An arginine sits on a short helix of our target, a bacterial PPOX class F420-dependent oxidoreductase of the TIGR03668 family. It shares the site with a histidine, a largely nonpolar strand and several charged loop residues.

Here is the target: MKLTPQAIEHLLDHWPVARLGTLAEDGRPHQIPVVFVRCGEALWTPIDGKPKAGGLLARTRNVRRDPKVSLLLDHYEDDWKRLWWLRVDGSAEVHNPADPEADPEIAPVLAALRHKYPQYRDVPLLSGRPTLIRVQTLDVQSWCAAPEAFAAA

And here is the starting design, a helical minibinder of 92 residues: GAADEERARQLKQLVLILRSDFFDDEPEDAPAIAESSIETVLSFLQAAGGPLTPEEERLVRDLFENLFASAPGASDAEFERAYEEFRRRIGR

Co-folded model of the target and the binder:
């Protein structure tokens, strides 16, 4: 069965880690765990901008080449009556704000990230060149094993 | 207590994401990424519990050496084992 709209919004606001799917240069699916936040009508994930010998992270190169992405939230446990997943299919773009804390579009995203992940109040949220990926939602698909497989915490 | 459990959860999420950044990049970046990740975790632990002993710093370094030695696509179970051993030994 599908998750309710209320469960979807709760998960997007509170679920701690998603799997970001992007397309590699050869068309291979590429998937990585990310933190993310819902801010306004978009989902945002911060990117490590620290110097790298190979340049940008693969997820950044992939999004710039092809903006089609997915975000998967899921829950697996041995009690299969408690299983669920939520997939957001979206279009992504890379943001490199010059001054993220003063940027009127980005500053609320940083505040939302620090609220959802308080650890970023103690350590830098953006390292190196400030970089975020913005995901505009195009479609939402979901499944749960039972109506109470998910409970709001 | 509840505050300690919250800090432990925050740390685990941080380590997970730092590890994922490592596997999204080129192998030759590994030493720089490892050092930056270690520094981030040391800063987080010091903010919560004050200065670290040399043994505590070594445990953080060992954690990331183990995590970064894993092959790409290492299972969540491998991460859980390495992280739980680290938590047991560091005691913070």
């Amino acid at each position: 069965m599908k998750l309710t709209p209320q469960a979807i919004e709760h998960l997007l606001d509170h679920w701690p880690v998603a799997r970001l799917g992007t397309l590699a240069e050869d068309g291979r699916p590429h998937q990585i765990p990310v933190v993310f936040v819902r801010c306004g009508e978009a989902l945002w994930t911060p990117i490590d901008g620290k110097p790298k010998a190979g340049g940008l992270l693969a997820r950044t190169r992939n999004v710039r080449r092809d903006p089609k992405v997915s975000l998967l939230l899921d829950h697996y446990e041995d009690d299969w009556k408690r299983l669920w997943w939520l997939r957001v299919d979206g279009s992504a773009e890379v943001h490199n704000p010059a001054d993220p804390e003063a940027d009127p579009e980005i500053a609320p995203v940083l505040a939302a990230l620090r609220h959802k992940y308080p650890q970023y109040r103690d350590v830098p949220l953006l390292s190196g060149r400030p970089t975020l990926i913005r995901v505009q939602t195009l479609d939402v698909q979901s499944w749960c094993a039972a109506p109470e497989a998910f409970a709001a915490a | 207590g509840a505050a300690d459990e919250e800090r432990a959860r925050q740390l685990k999420q941080l380590v997970l994401i730092l590890r994922s950044d490592f596997f999204d990049d080129e192998p030759e970046d590994a030493p720089a990424i490892a050092e930056s990740s270690i520094e981030t975790v040391l800063s987080f632990l010091q903010a919560a519990g004050g200065p670290l002993t040399p043994e505590e710093e070594r445990l953080v370094r060992d954690l990331f050496e183990n995590l970064f030695a894993s092959a790409p696509g290492a299972s969540d179970a491998e991460f859980e084992r390495a992280y739980e051993e680290f938590r047991r030994r560091i005691g913070r």

Every structure and binding outcome that follows is computed, and none is measured.

That arginine is the target's R59, and it forms salt bridges with D21 and D24 on the binder's first helix. The same helix runs past target P33 and V17 toward Q119, while the second helix touches target K50 and V123. Each variant is made from the best design so far, the parent, and compared with it.

We begin with Q10S+L18V+S20E, which is predicted to bind far worse. In the parent, Q10 rests against target P118 and Q119, S20 hydrogen-bonds to the backbone of target P33, and L18 has no lasting contact. The variant cannot be placed reliably on the target. Glutamate may crowd P33, but we cannot separate the three mutations.

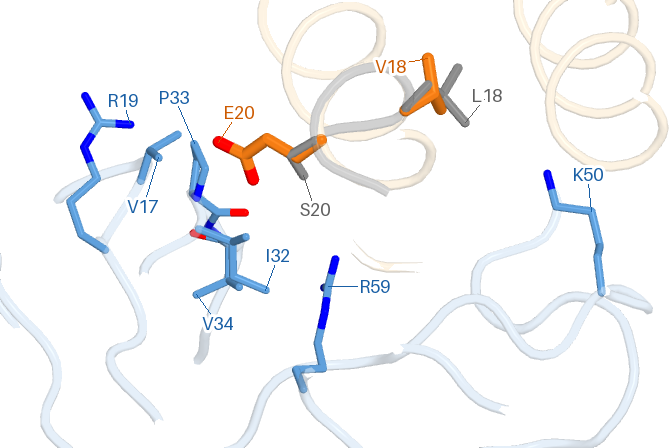
S20E and L18V, laid onto the parent's pose near target I32, P33 and R59, with old side chains gray, new ones orange and target residues blue. Only one of the repeated predictions is pictured each time, with dashes for its possible hydrogen bonds; the text goes by what most predictions agree on, which may be fewer bonds.

With Q13E+L14I+D24G, predicted affinity decreases sharply. The parent's Q13 hydrogen-bonds to target Q119, L14 lies against target Y120 and V123, and D24 engages target H30 and R59. No dependable pose emerges. Glycine removes the carboxylate at 24, a plausible cost, though the other mutations may contribute.

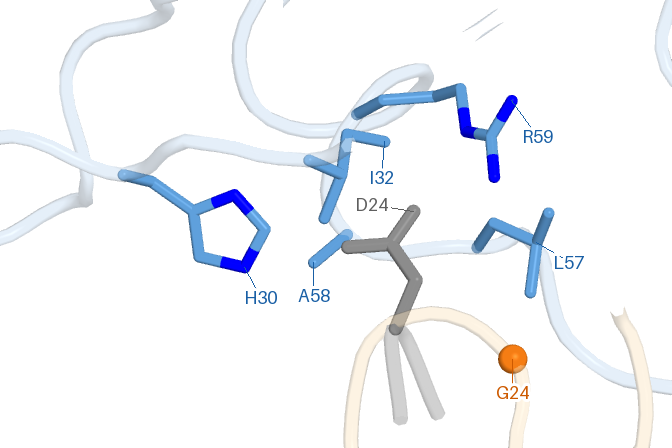
D24G beside target H30, I32, L57, A58 and R59.

D24P alone is also predicted to bind far worse. The aspartate nestles among target I32, L57, A58 and R59, and its backbone hydrogen-bonds to that of A58. Proline has neither the charge nor an amide hydrogen and can distort a helix, which may be why the binder finds no settled position.

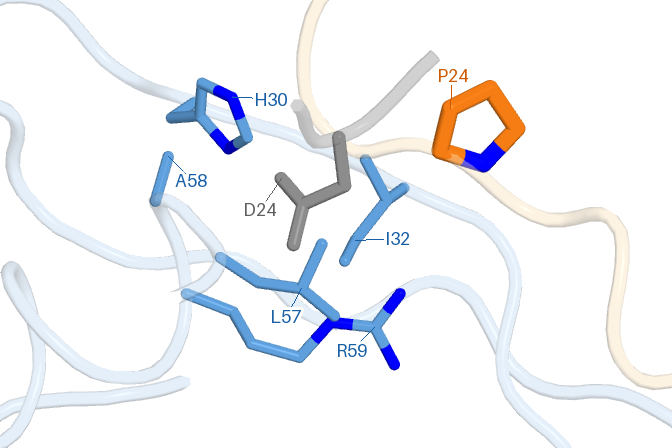
D24P with target H30, A58 and R59.

Next comes D21N, and predicted affinity decreases steeply. Binder D21 pairs with target R59 but also sits near the negative target D48. Asparagine keeps the shape and drops the charge, and the pose becomes uncertain, suggesting that the salt bridge outweighs the repulsion.

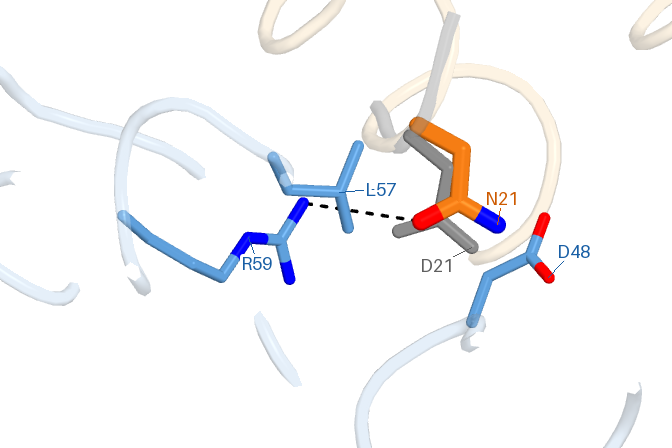
D21N near target D48, L57 and R59.

Q13I is predicted to bind far better. Position 13 gives up its hydrogen bond to target Q119 and instead packs against target V17 and Y117. Covering this hydrophobic patch probably pays more than a polar bond that competes with water. Elsewhere, binder I33 meets target K50, and binder S36 trades its hydrogen bond to K50 for contact with target P51. This becomes the parent.

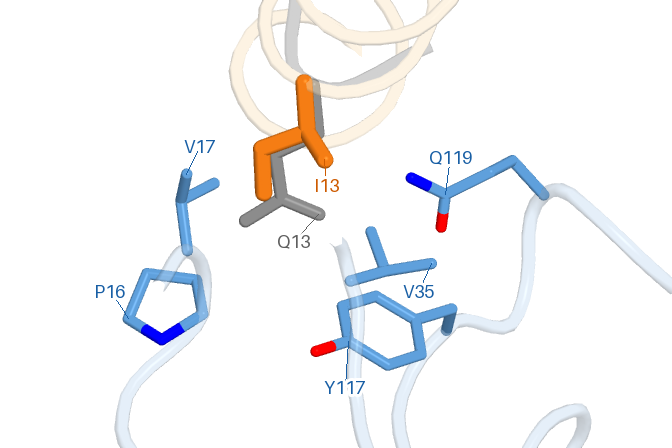
Q13I among target V17, Y117 and Q119.

On that background, D24A brings a large decrease in predicted affinity. A methyl group cannot replace the carboxylate's bonds to target H30 and R59, and even with I13 present the binder has no convincing placement.

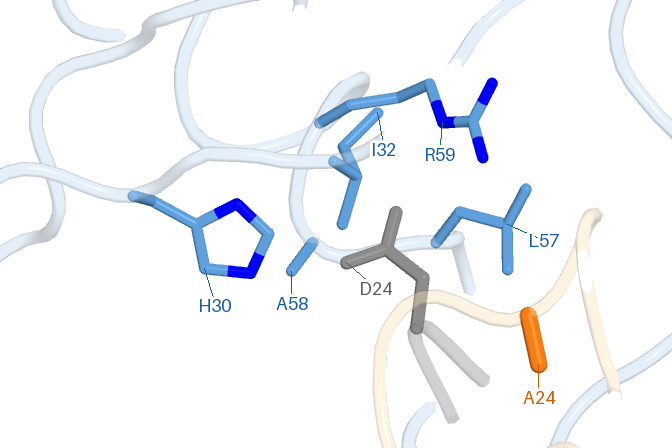
D24A facing target H30, I32 and R59.

L16N+I17V+D29S is predicted to bind worse. The parent's L16 covers target V17, and its I17 covers target P33, V34 and V35, whereas N16 and V17 on the variant only graze the surface. S29 gains contact with target K52 and a hydrogen bond to the backbone of target A53, apparently too little to offset the thinner hydrophobic packing.

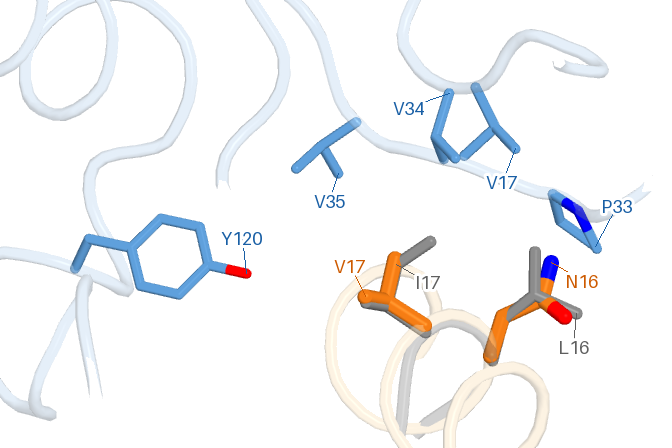
I17V and L16N opposite target V17, P33, V35 and Y120.

For I13T+I17W+D29N, predicted affinity decreases greatly. Both isoleucines sit on nonpolar target surface in the parent, while D29 hardly reaches the target. Threonine may cover too little and tryptophan may be too bulky, but without a trustworthy pose these remain guesses.

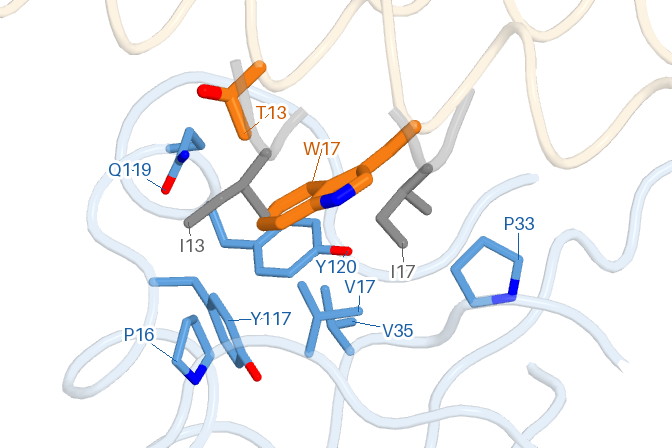
I17W and I13T with target V17, P33, V35 and Y117.

Now take D25S, which is predicted to bind better. In this binder loop, aspartate leans on target L57, and serine only brushes it. No new attraction appears, so the contacts do not explain the gain, although removing a charge from beside a leucine may help. We carry D25S forward along with Q13I.

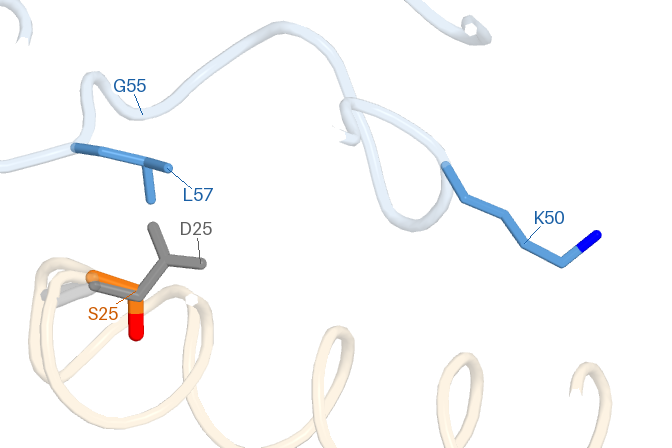
D25S near target K50, G55 and L57.

With D24H, predicted affinity decreases sharply. Histidine still touches target I32, but the interactions with target H30, L57, A58 and R59 disappear. The ring seems a poor substitute for a compact negative group.

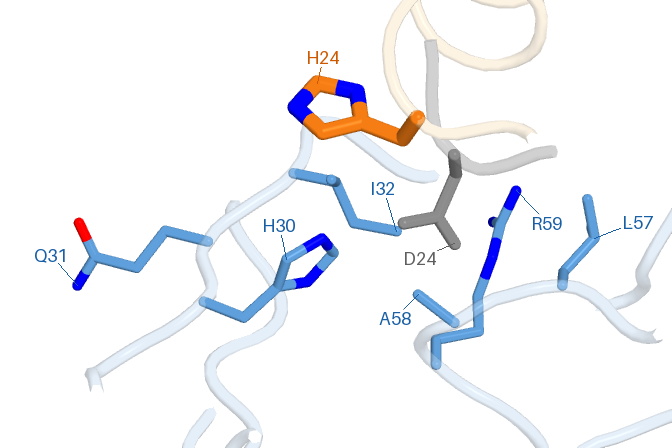
D24H alongside target H30, I32, A58 and R59.

D24L, too, is predicted to bind far worse. Leucine branches much as aspartate does, yet it keeps only the contact with target I32. Despite its nonpolar neighbors, this spot appears to call for charge and hydrogen bonding.

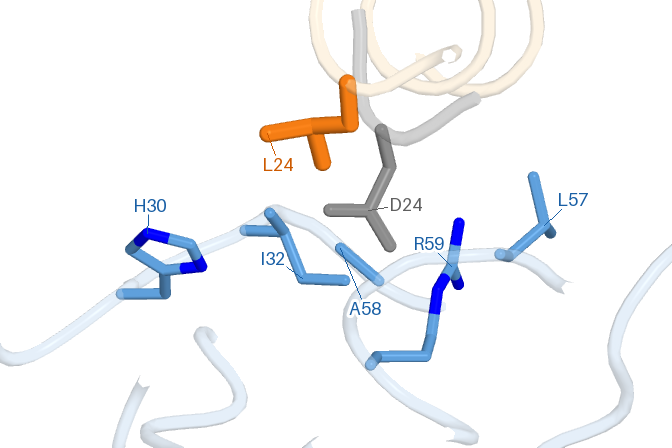
D24L amid target H30, I32, L57 and R59.

E26R leaves predicted affinity essentially unchanged. The binder loses a salt bridge to target R61 and gains a hydrogen bond to the backbone of target G54. Either the two balance, or this loop position contributes little. The parent keeps E26.

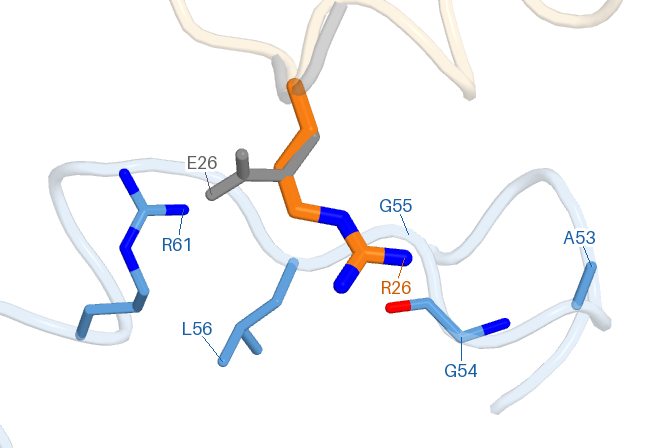
E26R with target G54 and R61.

S20F is predicted to bind far worse. Phenylalanine presses against target P33 but forfeits serine's hydrogen bond to that backbone, and binder D24 loses its packing against target R59. The ring may simply be too large where the helix passes the strand.

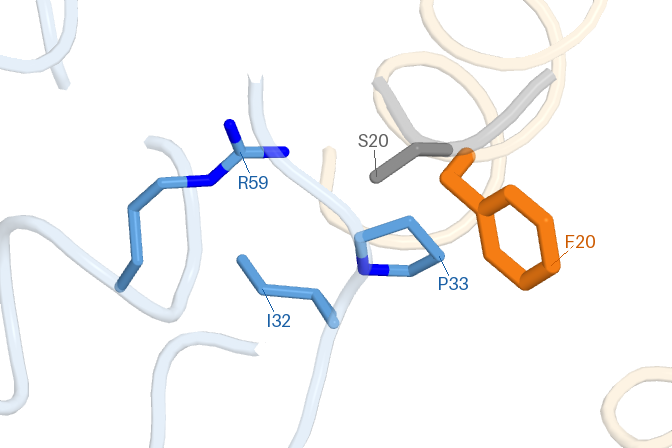
S20F beside target I32, P33 and R59.

With S20A+S43Q+Y83F, predicted affinity increases. A20 sits against target P33 without the hydrogen bond. Where S43 scarcely reached target V123, Q43 lies against it and hydrogen-bonds to the backbone of target D122. Position 83 makes no lasting contact before or after. No single mutation can take the credit, but D24 loses its R59 packing here too, so bulk looks the likelier problem with S20F. All three mutations join the parent.

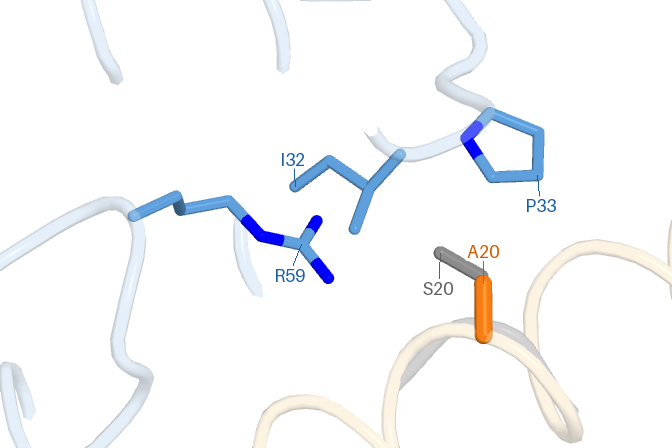
S20A beside target I32, P33 and R59.

A47Y is predicted to bind worse. Either side chain touches target D122, but with tyrosine the binder's R7 loses its salt bridge to that residue. Binder I13 and L14 also lose target V17 and V123, respectively. Other contacts form, but the larger side chain may nudge the helices into a less favorable fit.

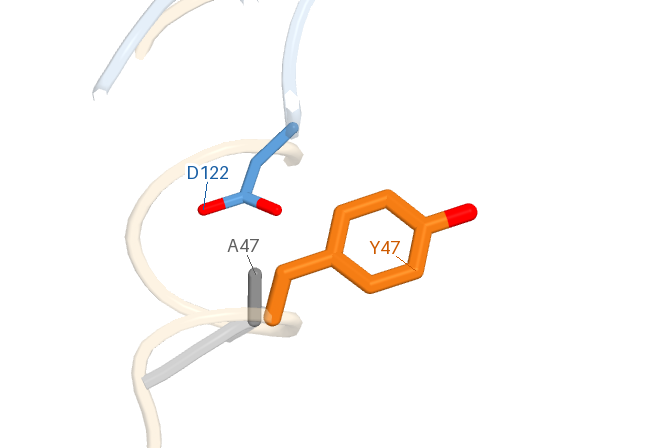
A47Y next to target D122.

For I17V+A20L+I33W, we see a large decrease in predicted affinity. W33 makes new contacts with target D48, K50 and L57, and L20 still meets target P33. However, valine at 17 surrenders most of isoleucine's packing, and binder L16 and D24 lose target P33 and I32, respectively. The added surface seemingly cannot repay a disturbed center, whichever mutation is responsible.

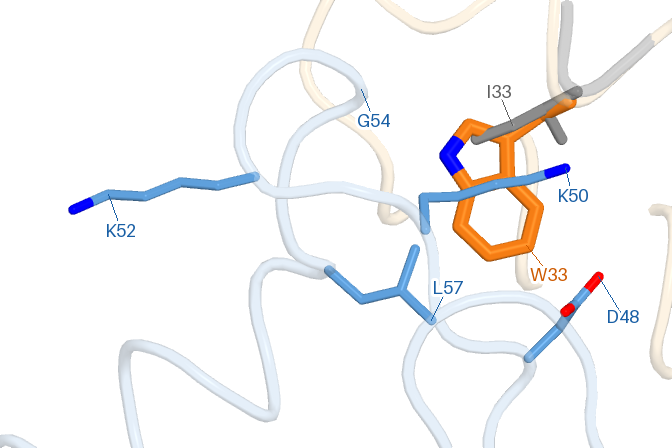
I33W near target D48, K50 and L57.

Q10H is predicted to bind worse. Histidine keeps the packing and backbone hydrogen bond with target Q119 and adds contact with target P118. Yet binder R7 loses target D122, L14 loses target V123, and I13 shifts from target V17 to Y117. As with A47Y, the cost seems to fall on the neighbors.

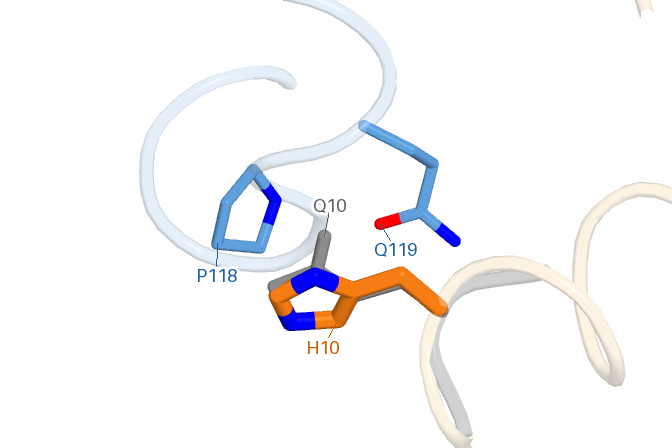
Q10H against target P118 and Q119.

The best design overall therefore carries Q13I+S20A+D25S+S43Q+Y83F, and it is predicted to bind far better than the start, with a confidently modelled interface.

Its sequence is: GAADEERARQLKILVLILRADFFDSEPEDAPAIAESSIETVLQFLQAAGGPLTPEEERLVRDLFENLFASAPGASDAEFERAFEEFRRRIGR

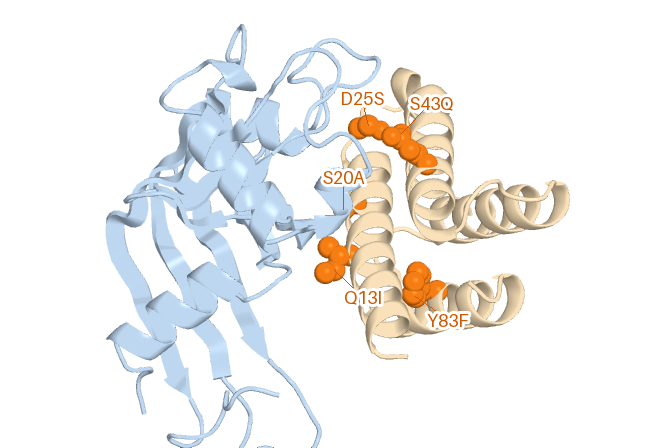
The whole final complex, with the target pale blue, the binder pale orange and side chains that differ from the start as orange spheres.

So what does this target want? The predictions favor aspartate at binder position 24, bonded to target H30, A58 and R59, since every replacement tried there fares far worse. They also favor a negative charge at 21 to pair with the same arginine. Along the first helix they favor aliphatic side chains, most clearly isoleucine at 13, with L14, L16 and I17 covering nonpolar target surface around V17, P33, V35 and Y120, although those three change only in combinations.

Binder position 20 does best small, as alanine or serine, and 25 does better as serine than as aspartate. Glutamine at 43, reaching target D122 and V123, belongs to a favorable combination, while 26 tolerates a charge reversal. What the predictions argue against is neutralizing the acids at target R59, thinning the hydrophobic face, or placing rings at binder positions 10, 20 and 47.